# Editing a minibinder against an Actinomadura ParB-like protein

The target was the ParB-like catalytic effector domain-containing protein from Actinomadura.

Target sequence: MVAAALAAMWPTPYADASLAWEAVRLADVRSIVHVARRQRLSSAERLLGLYQAARMAPYLPLSVTDEPGSFVVPPVVEVHGEHFVLIDGVHRLMAAHRTGIRQVRLLVVSGPLPEPPGDICALPDIGLSSEHRPPGVMFRNLRENEFRRVGDAGGLEAAVRRELKRRPDESAE

Starting binder sequence: MKIKEIKIKVFTPEVTAENIVRFIKLRLLKGGELKEKEKKGNILTLIWKKDGELYRVRVESEYPEFFKELE

None of these binders was made or assayed, so all structures and binding effects are computed predictions.

## Trial 1: proline 13 to phenylalanine, glutamate 14 to phenylalanine, leucine 26 to tyrosine

The starting binder served as the template, the best design so far. Its loop residue Pro13 had no steady target contact, Glu14 touched target Leu60 and formed a salt bridge with Arg105, and its first-helix Leu26 rested on target Ala53.

Together, the edits were predicted to impair binding and were dropped. No reliable pose emerged, though losing the salt bridge may have contributed.

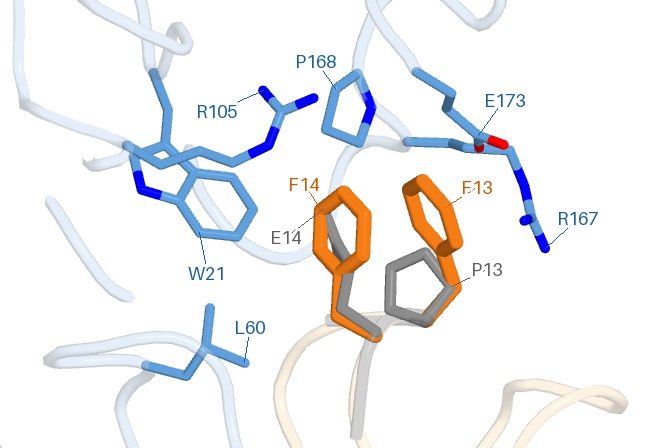
Proline 13 and glutamate 14 to phenylalanine, with old side chains gray, new ones orange and target residues, including Leu60 and Arg105, blue. Each close-up shows one of several predicted models, with close polar atoms joined by dashes; the text follows the consensus of the predictions, so the two can differ.

## Trial 2: phenylalanine 11 to tyrosine

In the binder's loop, Phe11 nestled against target Pro61, Leu62, Ser63, Phe71, Arg161 and Leu164.

Predicted binding hardly changed, and the template stayed. Tyrosine kept those contacts and added a hydrogen bond to Ser63, which perhaps only repaid the cost of taking its hydroxyl out of water.

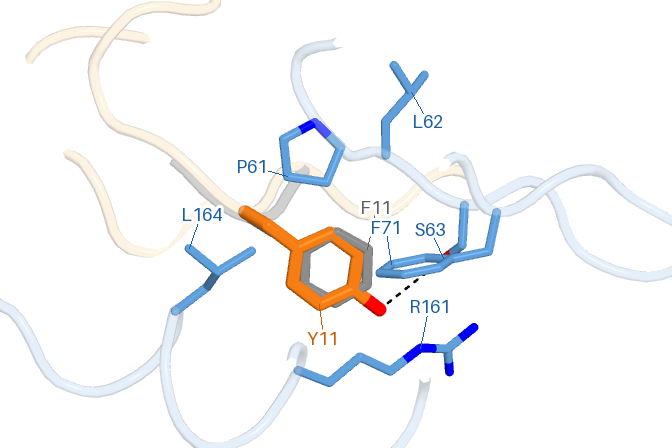
Phenylalanine 11 to tyrosine, beside target Pro61, Ser63 and Phe71.

## Trial 3: phenylalanine 11 to glutamate, glutamate 62 to leucine, glutamate 65 to aspartate

Binder Phe11 occupied that same patch. Glu62, in another binder loop, grazed target Lys165, while the binder's second-helix Glu65 had no steady contact.

This combination was predicted to impair binding severely and was discarded. It gave no dependable pose; replacing a well-packed ring with a charge was a likely cause, though not an isolated one.

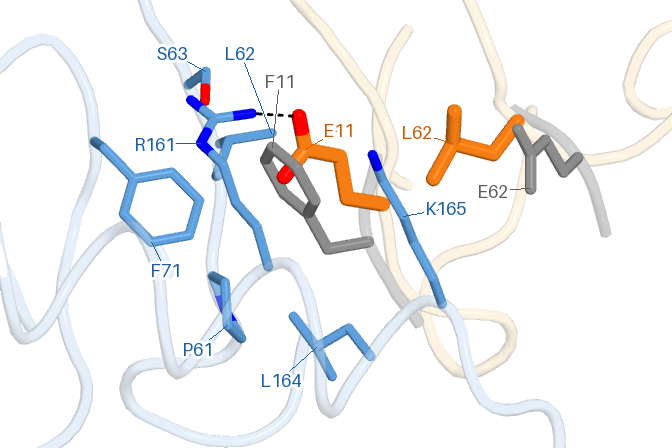
Phenylalanine 11 to glutamate and glutamate 62 to leucine, with target Phe71, Arg161 and Lys165.

## Trial 4: lysine 9 to asparagine

Lys9, on the binder's first strand, shared a backbone hydrogen bond with target Ser63.

The edit left predicted binding about the same and was not kept. The bond persisted, as expected of an interaction between main chains.

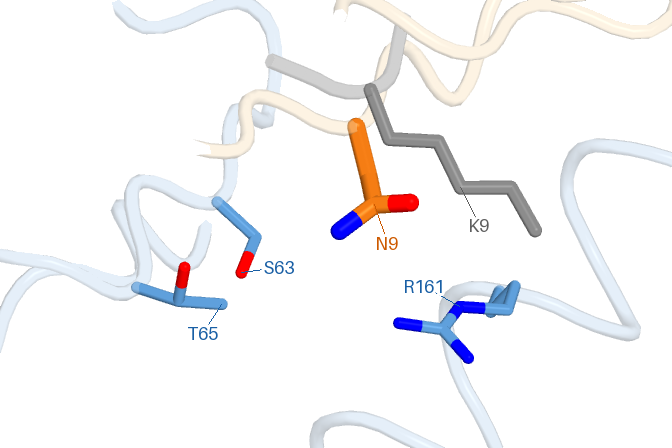
Lysine 9 to asparagine, near target Ser63 and Thr65.

## Trial 5: phenylalanine 23 to glutamate

From the binder's first helix, Phe23 pressed against target Leu50, Met56 and Val64.

Glutamate was predicted to impair binding greatly, so phenylalanine stayed. The variant could not be placed confidently, probably because this hydrophobic patch offered a carboxylate nothing to replace the water it would shed.

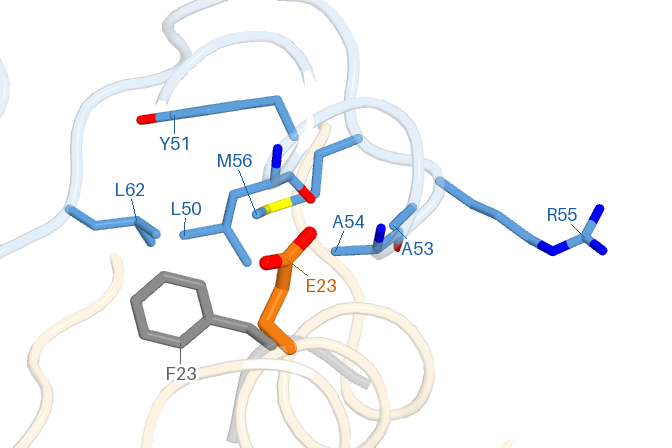
Phenylalanine 23 to glutamate, overlaid on the earlier design's pose near target Leu50 and Met56.

## Trial 6: lysine 9 to tyrosine

Binder Lys9 still met target Ser63 through its backbone.

With tyrosine, predicted binding was essentially unchanged, and the template stood. The ring added packing against target Ser63 and Leu164, but the retained backbone bond apparently mattered more than the side chain.

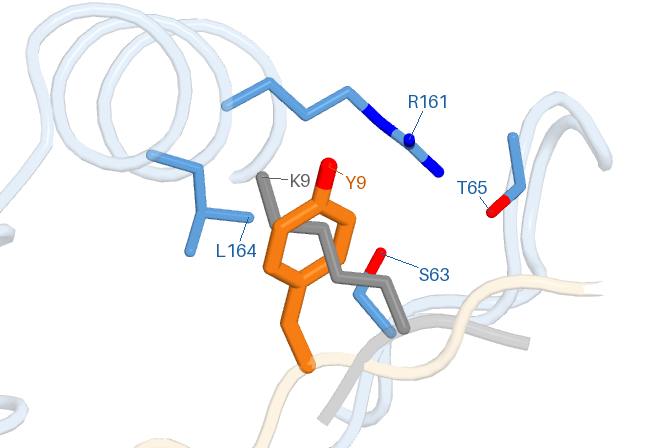
Lysine 9 to tyrosine, with target Ser63 and Leu164.

## Trial 7: lysine 9 to glutamate, asparagine 19 to glutamine, arginine 22 to serine

Besides Lys9 on the strand, two first-helix binder residues changed. Asn19 hydrogen-bonded to the backbone of target Ala54 and Arg55 and touched Met56. Binder Arg22 bonded to the backbone of target Ala53 and lay against Ala54 and the like-charged Arg55.

The set was predicted to impair binding and was rejected. Glu9 gained salt bridges to target Arg161 and Lys165, but Gln19 lost the Ala54 bond and Ser22 only brushed Ala54. The helix's losses may have outweighed the new charge pairs.

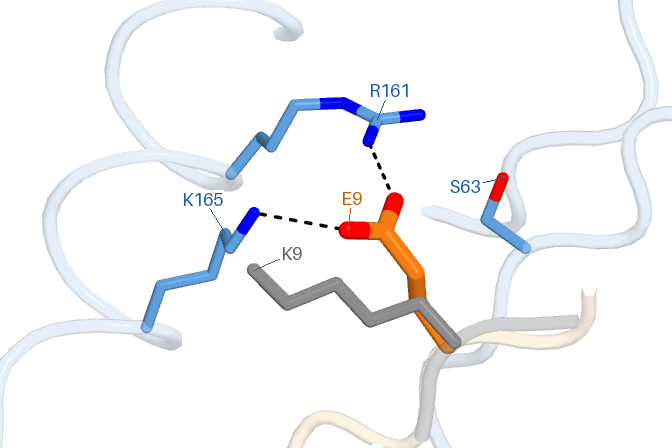
Lysine 9 to glutamate, with target Ser63, Arg161 and Lys165.

## Trial 8: phenylalanine 11 to tyrosine, valine 15 to isoleucine, glutamate 18 to lysine

In the binder's loop, Phe11 covered the patch around target Pro61, and Val15 touched target Met56, Leu60 and Leu62. Glu18, in the binder's first helix, had no steady contact.

These edits were predicted to improve binding, and all three entered the template. Tyr11 hydrogen-bonded to target Ser63 and Arg161 and, backbone to backbone, to Pro61. Ile15 kept valine's partners, Lys18 remained free, and binder Ile20 lost contact with target Leu62. Since tyrosine alone had been neutral, fuller packing by isoleucine was a plausible contributor, but no single edit could be credited.

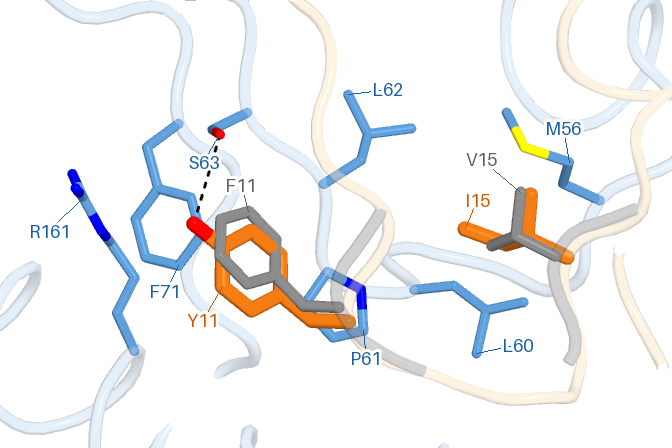
Phenylalanine 11 to tyrosine and valine 15 to isoleucine, with target Met56, Leu60, Pro61 and Ser63.

## Trial 9: threonine 12 to methionine

The binder's loop residue Thr12 sat against target Leu60 and Pro61.

Methionine was predicted to impair binding and was not adopted. It also reached target Trp21, but binder Tyr63 lost its hydrogen bond to the backbone of target Leu164, suggesting that the longer side chain shifted the fit.

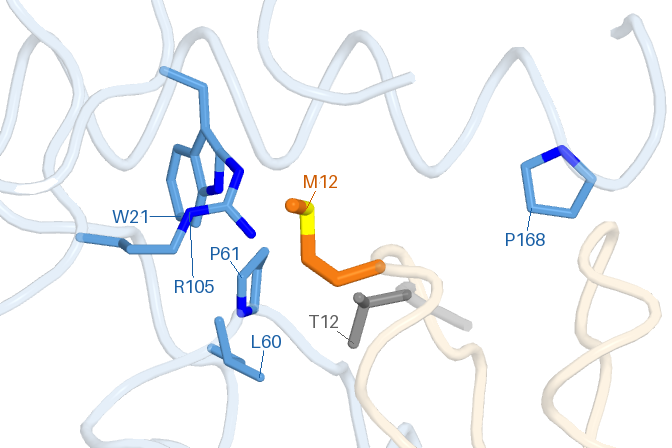
Threonine 12 to methionine, near target Trp21, Leu60 and Pro61.

## Trial 10: isoleucine 8 to valine

On the template's first strand, Ile8 only skimmed target Ser63 and Val64.

Shortening it was predicted to improve binding, and valine joined the template. Val8 touched the same residues just as lightly, so the contacts did not explain the gain.

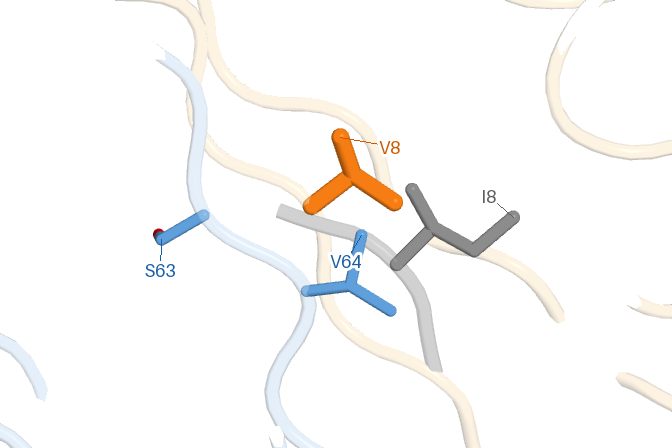
Isoleucine 8 to valine, beside target Ser63 and Val64.

## Trial 11: asparagine 19 to glutamine

The binder's helical Asn19 bonded to the backbone of target Ala54 and Arg55 and touched Met56.

Little change in binding was predicted, and asparagine stayed. Glutamine kept the Arg55 bond and Met56 contact, while binder Ile15 slipped off target Leu62. The Ala54 bond seemed dispensable, hinting that the loss in trial 7 involved the other edits.

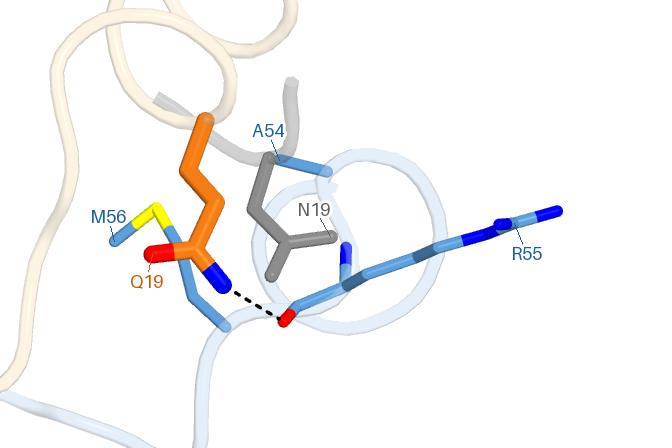
Asparagine 19 to glutamine, with target Ala54, Arg55 and Met56.

## Trial 12: threonine 12 to tryptophan

Binder Thr12 still rested on target Leu60 and Pro61.

The edit was predicted to impair binding sharply and was dropped. Tryptophan additionally reached target Trp21, Arg105 and Leu164, but binder Glu14 lost its Leu60 contact and Arg105 salt bridge. As with methionine, extra bulk appeared to disrupt existing interactions.

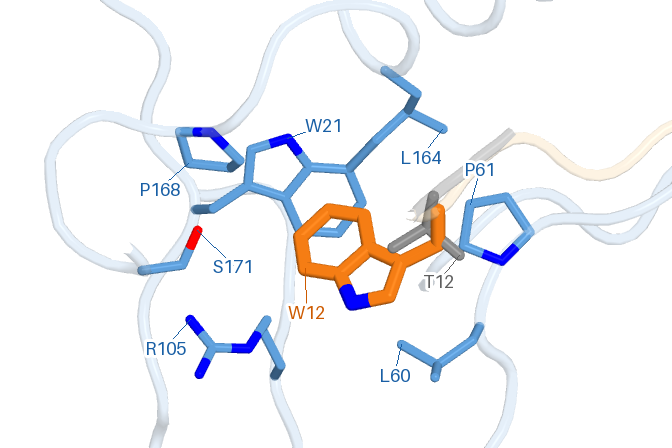
Threonine 12 to tryptophan, with the old binder overlaid on the new pose near target Trp21, Leu60 and Arg105.

## Trial 13: leucine 26 to alanine

Leu26, in the binder's first helix, leaned on target Ala53.

Alanine was predicted to improve binding and became part of the template. It made only glancing contact with target Leu50 and Ala53, but binder Arg27 gained packing against target Val64 and a salt bridge to Asp66, which binder Leu28 now touched too. Removing bulk probably let the helix settle into a better position.

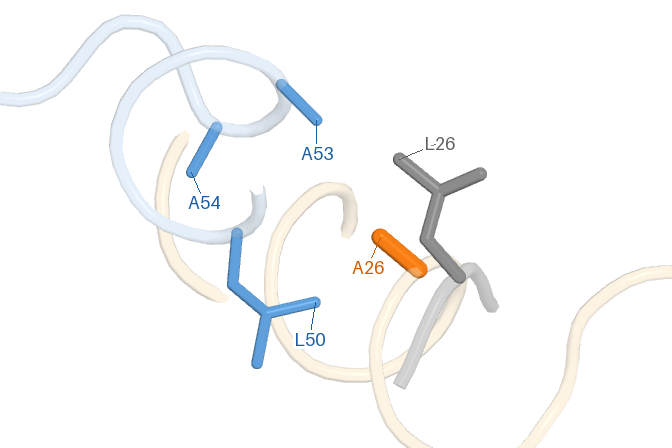
Leucine 26 to alanine, near target Leu50, Ala53 and Ala54.

## Trial 14: isoleucine 15 to methionine

Ile15, in the binder's loop, contacted target Met56, Leu60 and Leu62.

This edit was predicted to impair binding strongly, so isoleucine remained. Methionine kept the same partners and binder Ile20 regained Leu62, but binder Tyr11 lost its backbone bond to target Pro61, and binder Arg27 lost target Val64 and Asp66. A longer, unbranched chain may have altered how the binder sat.

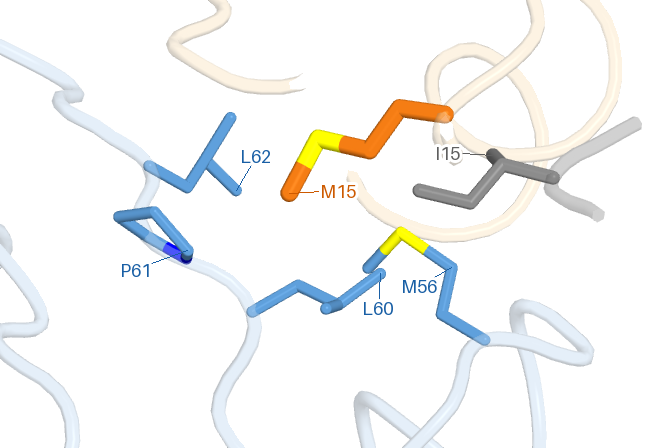
Isoleucine 15 to methionine, among target Met56, Leu60 and Leu62.

## Trial 15: tyrosine 11 to aspartate, isoleucine 15 to valine, lysine 37 to valine

Binder Tyr11 bonded to target Pro61 and lay against it, Leu62, Ser63 and Phe71. Binder Ile15 occupied its hydrophobic patch, while Lys37, on the second strand, had no steady contact.

The trio was predicted to impair binding heavily, leaving the template unchanged. Asp11 traded the ring's contacts for a salt bridge to target Arg161. Val15 kept isoleucine's partners, Val37 stayed free, and binder Leu28 lost target Asp66. As in trial 3, losing the ring was the likeliest cause, though other edits accompanied it.

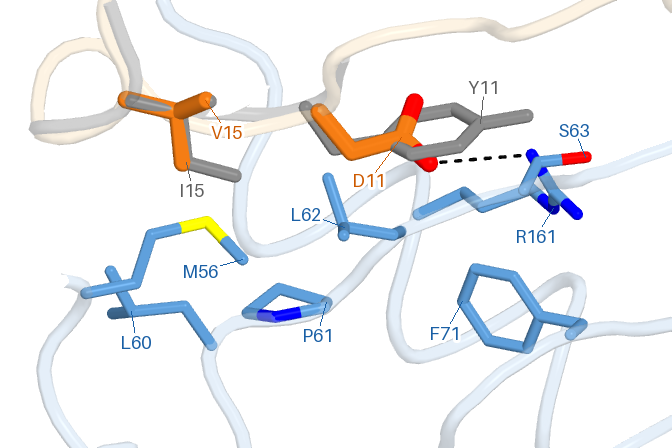
Tyrosine 11 to aspartate and isoleucine 15 to valine, with the old binder overlaid on the new pose near target Pro61, Leu62 and Arg161.

## The final design

The best design came from trial 13 and carried isoleucine 8 to valine, phenylalanine 11 to tyrosine, valine 15 to isoleucine, glutamate 18 to lysine and leucine 26 to alanine. Together, these were predicted to improve binding greatly over the start, with a confidently modelled interface.

Final binder sequence: MKIKEIKVKVYTPEITAKNIVRFIKARLLKGGELKEKEKKGNILTLIWKKDGELYRVRVESEYPEFFKELE

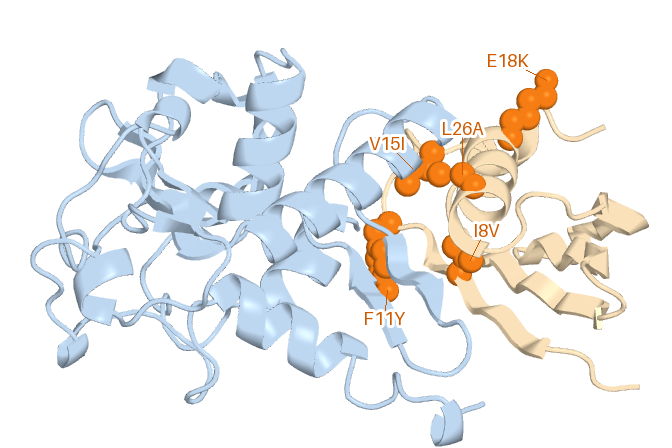
The final complex, with the target pale blue, the binder pale orange and side chains that differ from the start as orange spheres.

## What this target wants from a binder

The predictions favored a binder strand pairing through the backbone at positions 7 and 9 with target Thr65 and Ser63, with valine at 8 and latitude in the side chain at 9. Packing centered on an aromatic ring at binder position 11, a branched hydrophobic residue such as isoleucine at 15, and phenylalanine at 23, spanning target Leu50, Met56, Leu60 to Leu62 and Phe71.

Around that core, the favored design paired binder Glu14 with target Arg105, binder Arg27 with target Asp66, and an amide at binder position 19 with the target's backbone. Small side chains suited binder positions 12 and 26.

The predictions disfavored bulk at 12, methionine at 15, and an acidic residue at 23 or, less certainly, at 11. Added contacts alone did not ensure better predicted binding, particularly when they displaced existing ones.